# Mutational analysis of a minibinder against a Deinococcus MarR regulator

The target was a MarR family transcriptional regulator from Deinococcus.

Target sequence: MSARMDNDTAALLERIRSDWARLNHGQGPDSDGLTPSAGPMLTLLLLERLHAALGREIERTYAASGLNAAGWDLLLTLYRSAPPEGLRPTELSALAAISGPSTSNRIVRLLEKGLIERREDERDRRSASIRLTPQGRALVTHLLPAHLATTQRVLAPLSAQEQRTLEELAGRMLAGLEQGV

Starting binder sequence: RRRRRRLSRYSAAEIIEMLRNARGYPSDLSAEELERFLRNSLREGYGEAAASGSEEAEELFREFVAKFAAIFLDP

Predicted complex (target, then binder):
Amino acid sequence: MSARMDNDTAALLERIRSDWARLNHGQGPDSDGLTPSAGPMLTLLLLERLHAALGREIERTYAASGLNAAGWDLLLTLYRSAPPEGLRPTELSALAAISGPSTSNRIVRLLEKGLIERREDERDRRSASIRLTPQGRALVTHLLPAHLATTQRVLAPLSAQEQRTLEELAGRMLAGLEQGV
Amino acid sequence: RRRRRRLSRYSAAEIIEMLRNARGYPSDLSAEELERFLRNSLREGYGEAAASGSEEAEELFREFVAKFAAIFLDP
């Protein structure tokens, strides 16, 4: 039977491309530089749909534990990057994959769940670090096999070379956006 | 605090079975595998106290199992 499992996405892009062509009637297919090409907009639309779809797949790993994406990301960040004494909030924010407006709110919620704890430095009580509790570490360790299997499955349509190219391209876009700040 | 968790009256083995049968629980570990995992996790978190084999170590294990299961049974 047909191997075009992404026909719905292809049909959407075809429809949007056609609609944009009608709105730019008389301009032609972006050949003169006076009419903005729809190509960049379509690419970003596809990335937005991909991001949402990836989020739904990953959510299946942690949803039963009452976490949201930001909470799961914070726990993973501590698991992979924290030394035994933990990470200060600024270090944690810098290492998290999900950038967000407030690491403080994520910390408060995870403290309330008993999944992380604060550890004060005896020499400087304002210098507190955040680390996983034994329960938090057990939770991450328990869910990690399913999480890793999901990451492998969602990338499986791409060859190893294509995965490296995607990482390079995404990194280049991110670097450009950070410099424009 | 207002309402004691029902898990406080169950053995670790009973809680493990409740967790394994919980709707939406994301693991297919056997009861033996899950117990081994939880004992290893306790030992990593509490060290020598968890390894003693004493009645106190078993109560610590039961409490750890109850807290872990509550993540899923009472989120």

All structures and effects described here were computed, and none was measured experimentally.

## 1. Leu34Tyr, Phe37Asn and Phe72Trp

In the binder's second helix, Leu34 grazed target His142, and Phe37 lay against target Ala138, Thr141 and His142. Phe72, in its third helix, covered target Ala64, Ser65 and Leu139. Mutating them to Tyr, Asn and Trp, respectively, produced a large predicted loss, and the starting sequence remained the working design. The variant could not be placed reliably on the target. Losing an aromatic ring at position 37 or crowding at the other sites could have been responsible, but these effects were not separated.

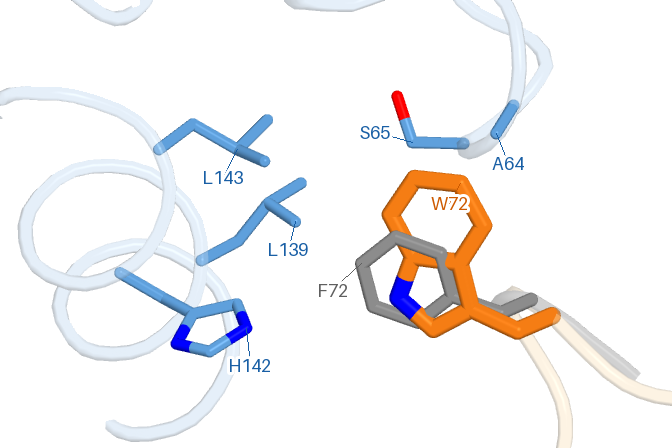
Phe72Trp is overlaid on the earlier pose, with the old side chain in gray, the new one in orange, and target Ala64, Ser65, Leu139, His142 and Leu143 in blue. Each close-up shows one of several predicted models, with close polar atoms joined by dashes; some don't hold up in repeat predictions, and the text doesn't count them.

## 2. Pro26Leu

Pro26Leu changed a binder loop residue that rested on target Leu143. It was predicted to weaken binding and was discarded. No dependable pose emerged. Because leucine is also nonpolar, the result suggested that proline's compact shape or its restraint of the backbone mattered here.

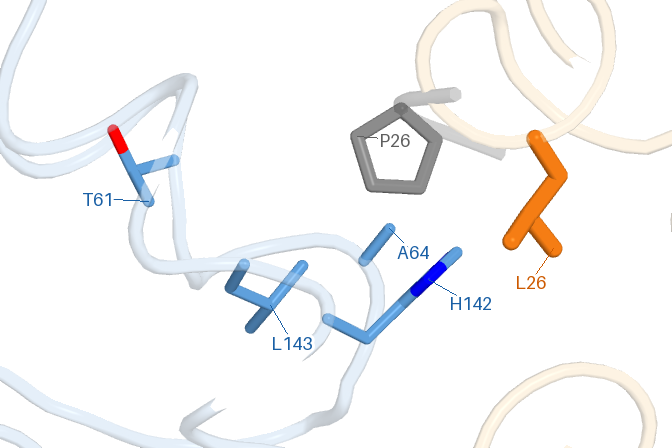
Pro26Leu is superimposed on the earlier pose beside target Thr61, Ala64, His142 and Leu143.

## 3. Phe37Trp

Phe37Trp enlarged the binder ring that met target Ala138, Thr141 and His142. The mutation was predicted to be damaging, so Phe37 stayed. The complex was too uncertain for contacts to be assigned, but the indole may have been too bulky to sit flush against this target helix.

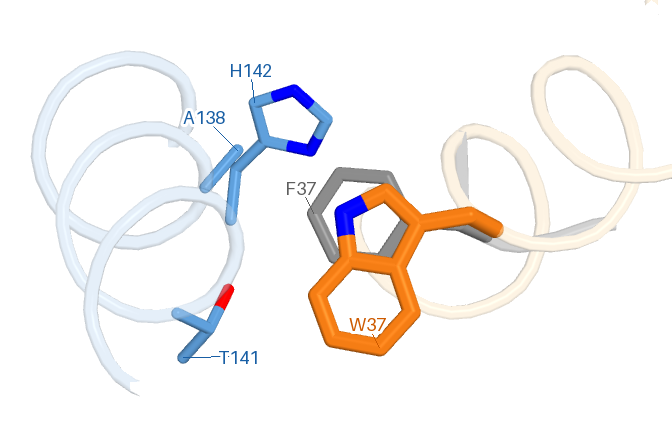
Phe37Trp is shown with target Ala138, Thr141 and His142.

## 4. Phe37Tyr

Phe37Tyr added a hydroxyl to the same ring, facing target Ala138, Thr141 and His142. A predicted loss followed, and the working design was unchanged. Again, no reliable binding geometry was obtained. The site appeared to need more than aromatic character, perhaps because a hydroxyl takes up room and is costly to remove from water.

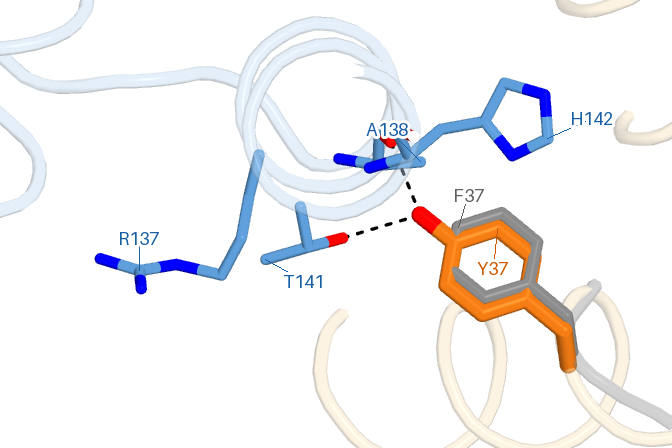
Phe37Tyr is shown with target Arg137, Ala138, Thr141 and His142.

## 5. Leu34Ala, Tyr46Gln and Lys67Arg

Binder Leu34, marginally in contact with target His142, became Ala. Binder Tyr46 and Lys67, which lay against target Pro134 and Gln135, respectively, became Gln and Arg. The combination was predicted to weaken binding and was dropped. Its position on the target was unresolved. Removing the aromatic face from target Pro134 was a plausible cause, although either accompanying mutation could have contributed.

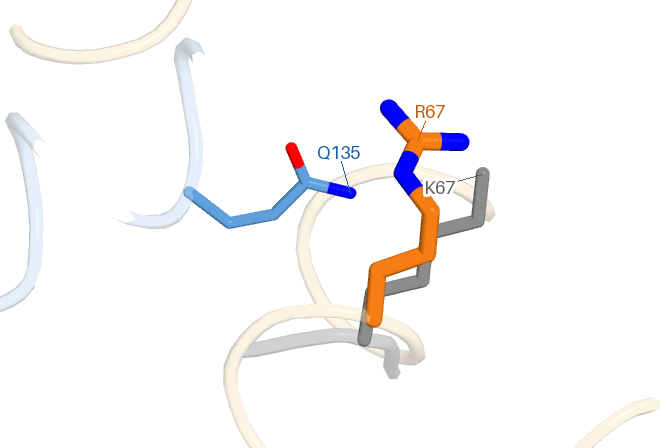
Lys67Arg is shown beside target Gln135.

## 6. Gly45Ala

Gly45Ala added a methyl group in the binder's second helix, where glycine had only brushed target Pro134. This was predicted to strengthen binding, and the variant became the working design. Ala45 now sat against the proline ring. The methyl probably filled a small nonpolar gap, and alanine's greater preference for helices may also have steadied the binder.

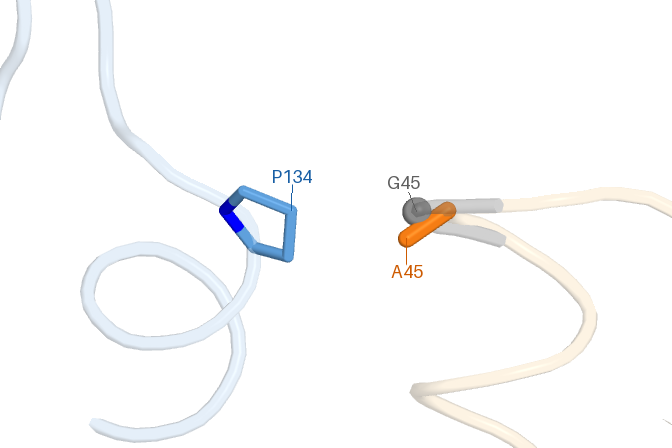
Gly45Ala is shown beside target Pro134.

## 7. Phe72Tyr

Phe72Tyr placed a hydroxyl on the binder ring covering target Ala64, Ser65 and Leu139. The result was a predicted gain, and Tyr72 joined Ala45 in the working design. Tyrosine preserved the packing and added a hydrogen bond to target Ser65. Finding a polar partner without sacrificing the ring's contacts likely explained the benefit.

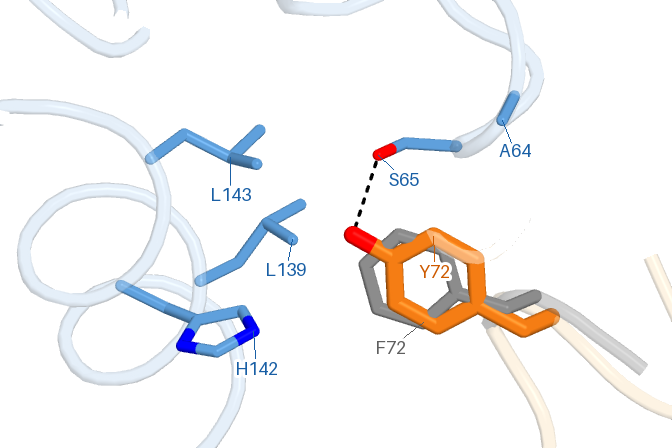
Phe72Tyr is shown among target Ala64, Ser65, Leu139, His142 and Leu143.

## 8. Met18Ile

Met18Ile altered a residue in the binder's first helix that had no consistent contact with the target. Predicted binding was essentially unchanged, and the mutation was not adopted. Ile18 also stayed off the interface. The hydrogen bond between binder Tyr72 and target Ser65 disappeared, suggesting that it was not essential.

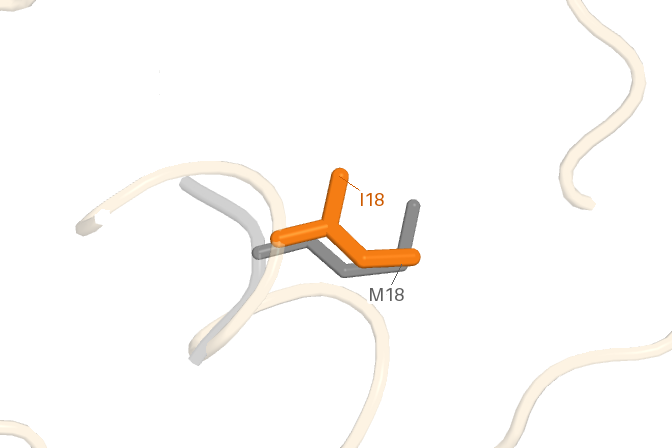
Met18Ile is shown with no target residue near enough to draw.

## 9. Ser41Gln, Ala49Glu and Tyr72Phe

Binder Ser41, which scarcely reached target Ala138, became Gln, and Ala49, in a binder loop off the interface, became Glu. Binder Tyr72, which contacted target Ala64, Ser65 and Leu139 and hydrogen-bonded to that serine, reverted to Phe. Together these mutations were predicted to be advantageous, and all were carried forward.

Gln41 extended across target Ala138 and Thr141, whereas Glu49 found no lasting partner on the target. Phe72 kept the packing without the hydrogen bond. Glutamine's longer reach offered the most direct explanation, but its contribution was not isolated, nor did the trial show that Phe was preferable to Tyr at position 72.

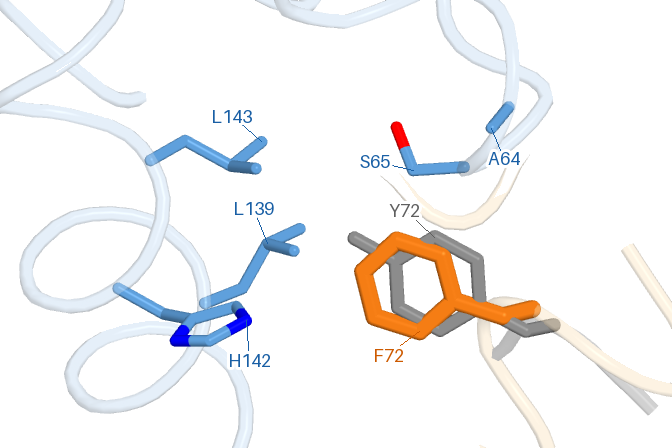
Tyr72Phe is shown among target Ala64, Ser65, Leu139, His142 and Leu143.

## 10. Arg3Val

Arg3Val removed a charge near the binder's amino terminus, where arginine made no persistent target contact. It was predicted to be tolerated, without benefit, and Arg3 was retained. Valine did not engage the target either, consistent with a position of little importance to recognition.

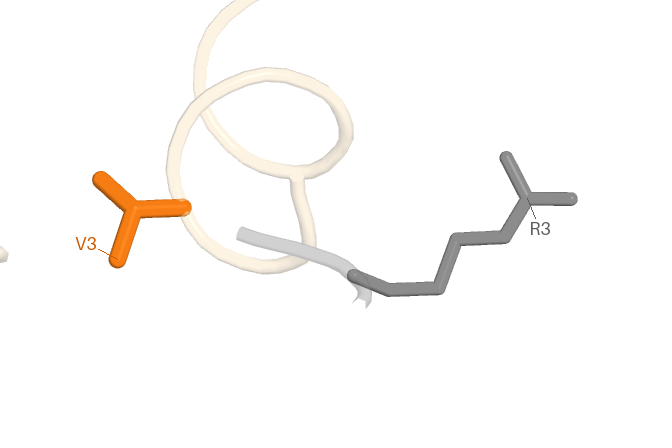
Arg3Val is shown with the old binder overlaid on the new pose and no target residue nearby.

## 11. Leu29Phe, Ala45Glu and Tyr46Ser

Binder Leu29, a loop residue at the edge of target His142, became Phe. Binder Ala45 and Tyr46, both resting on target Pro134, became Glu and Ser. Binding was predicted to weaken sharply, and the set was rejected.

Phe29 settled against target His142, while Glu45 kept contact with target Pro134 and formed a salt bridge to target Arg137. Ser46, however, no longer engaged the target. Loss of the tyrosine ring may have outweighed the new interactions. This reading agreed with trial 5, although neither trial changed position 46 alone.

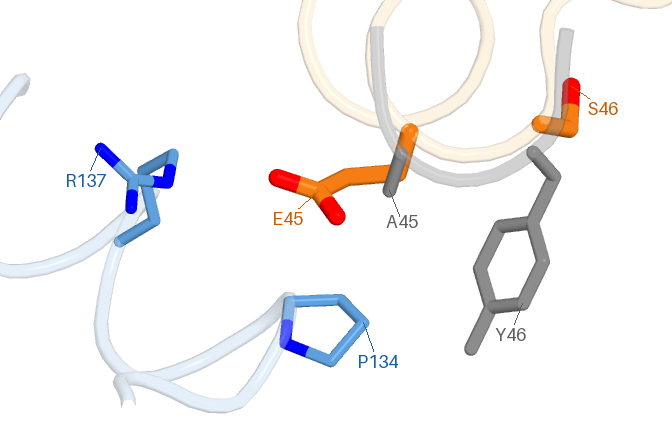
Ala45Glu and Tyr46Ser are shown with target Pro134 and Arg137.

## 12. Phe37Tyr

Phe37Tyr was tested in the working design that now carried Gln41, Ala45 and Glu49, where Phe37 still met target Ala138, Thr141 and His142. The predicted loss was large, and phenylalanine was kept.

Tyr37 hydrogen-bonded to target Thr141 and to the backbone of target Ala138 and His142, but retained packing only with the histidine. Binder Gln41 also lost contact with target Thr141, as did binder Phe68 with target Leu139. Accommodating the hydroxyl apparently disturbed the surrounding fit at a cost the hydrogen bonds did not repay.

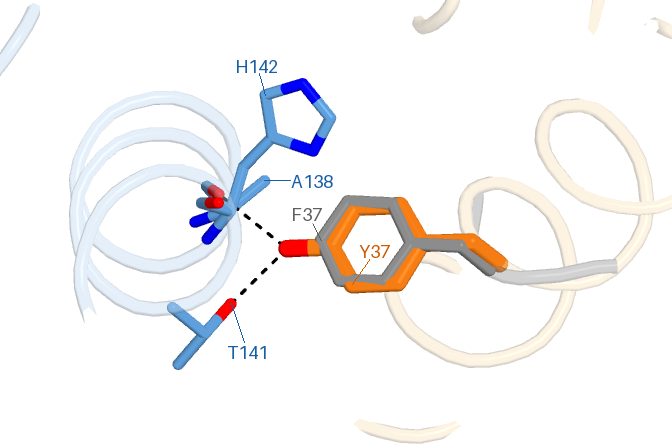
Phe37Tyr is shown with target Ala138, Thr141 and His142.

## 13. Ala51Val

Ala51Val enlarged a binder loop residue with no stable target contact. The mutation was predicted to be neutral and was not retained. Val51 likewise remained outside the interface, so its added nonpolar surface presumably had nothing on the target to cover.

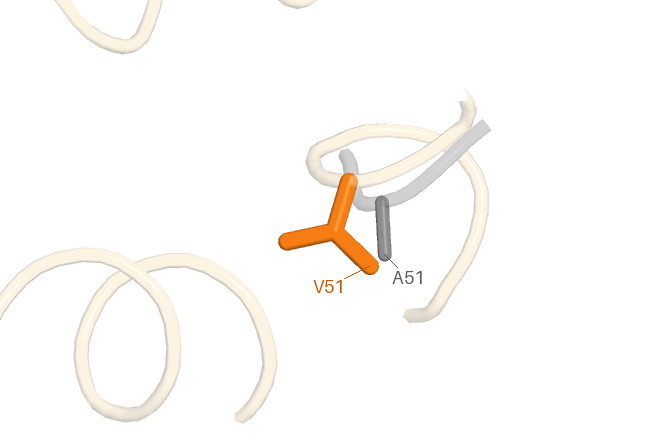
Ala51Val is shown with no target residue within drawing range.

## 14. Arg1Ser, Leu42Val and Ala70Leu

Arg1Ser, Leu42Val and Ala70Leu affected the binder's amino terminus, second helix and third helix, respectively. None of the original residues consistently touched the target. The set yielded a predicted gain and entered the working design.

The new side chains also stayed off the interface, but contacts shifted elsewhere. Binder Pro26 regained its starting contact with target Leu143. Binder Phe64 recovered packing against target Ala138 and gained a backbone hydrogen bond with target Gln135, while binder Gln41 lost contact with target Thr141. A subtle repositioning of the helices was possible, although the contacts did not reveal which mutation mattered.

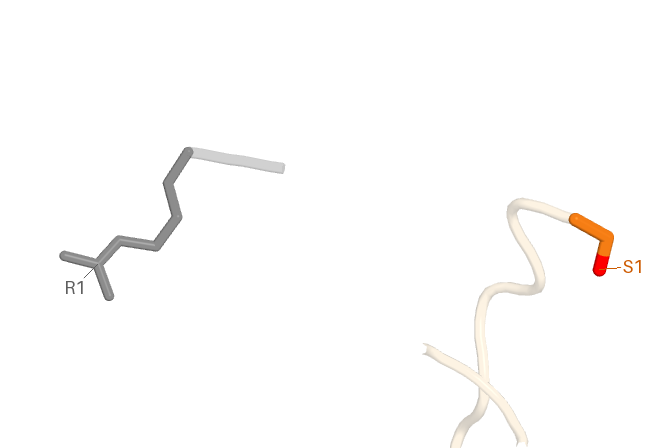
Arg1Ser is shown with the old binder superimposed on the new pose and no target residue close by.

## 15. Ile15Val

Ile15Val shortened a side chain in the binder's first helix that lacked sustained target contact. Neither a gain nor a loss was predicted, and the working design kept Ile15. Val15 made no regular contact either, and the fold probably absorbed this conservative change.

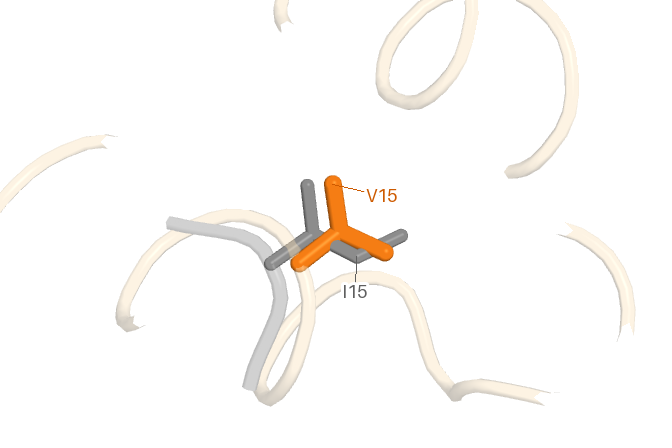
Ile15Val is shown without any neighboring target residue.

## Final design

The best design came from trial 14 and represented a large predicted gain over the start, with a confidently modelled interface. It carried Arg1Ser, Ser41Gln, Leu42Val, Gly45Ala, Ala49Glu and Ala70Leu.

Final binder sequence: SRRRRRLSRYSAAEIIEMLRNARGYPSDLSAEELERFLRNQVREAYGEEAASGSEEAEELFREFVAKFALIFLDP

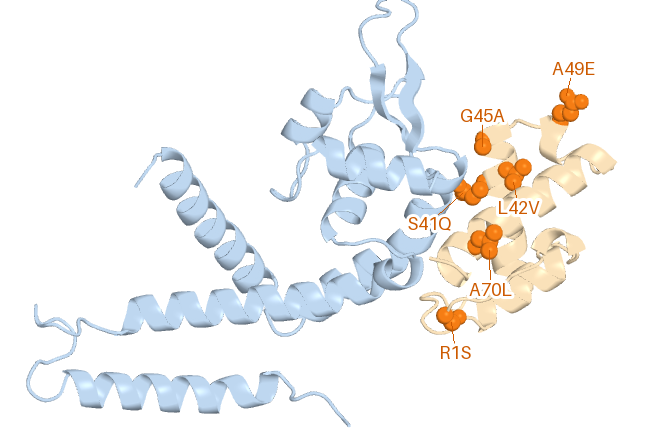
The final complex is shown with the target in pale blue, the binder in pale orange, and side chains that differ from the start as orange spheres.

## What the predictions favored

The predictions favored a largely aromatic binder face fitted to the target's helical stretch from Pro134 to Leu143. Binder Tyr25, Phe37 and Phe68 surrounded target His142, while binder Ala45, Tyr46 and Phe64 covered target Pro134. Binder Pro26 met target Leu143, and binder Lys67 met target Gln135. Binder Ile71 and Phe72 spanned target Leu139 and the patch around target Ser65. Binder positions 25, 64, 68 and 71 were never mutated, so their importance was inferred from contacts alone.

The clearest preferences in the binder were Phe at 37, Pro at 26 and Ala over Gly at 45. Position 72 accepted Phe or Tyr, with Tyr favored in the only isolated comparison. Gln at 41 and an aromatic ring at 46 were supported only by combined mutations, as was any benefit from changes outside the interface. The predictions argued against enlarging or hydroxylating Phe37, replacing Pro26 with leucine, and giving up close packing in exchange for hydrogen bonds or a salt bridge.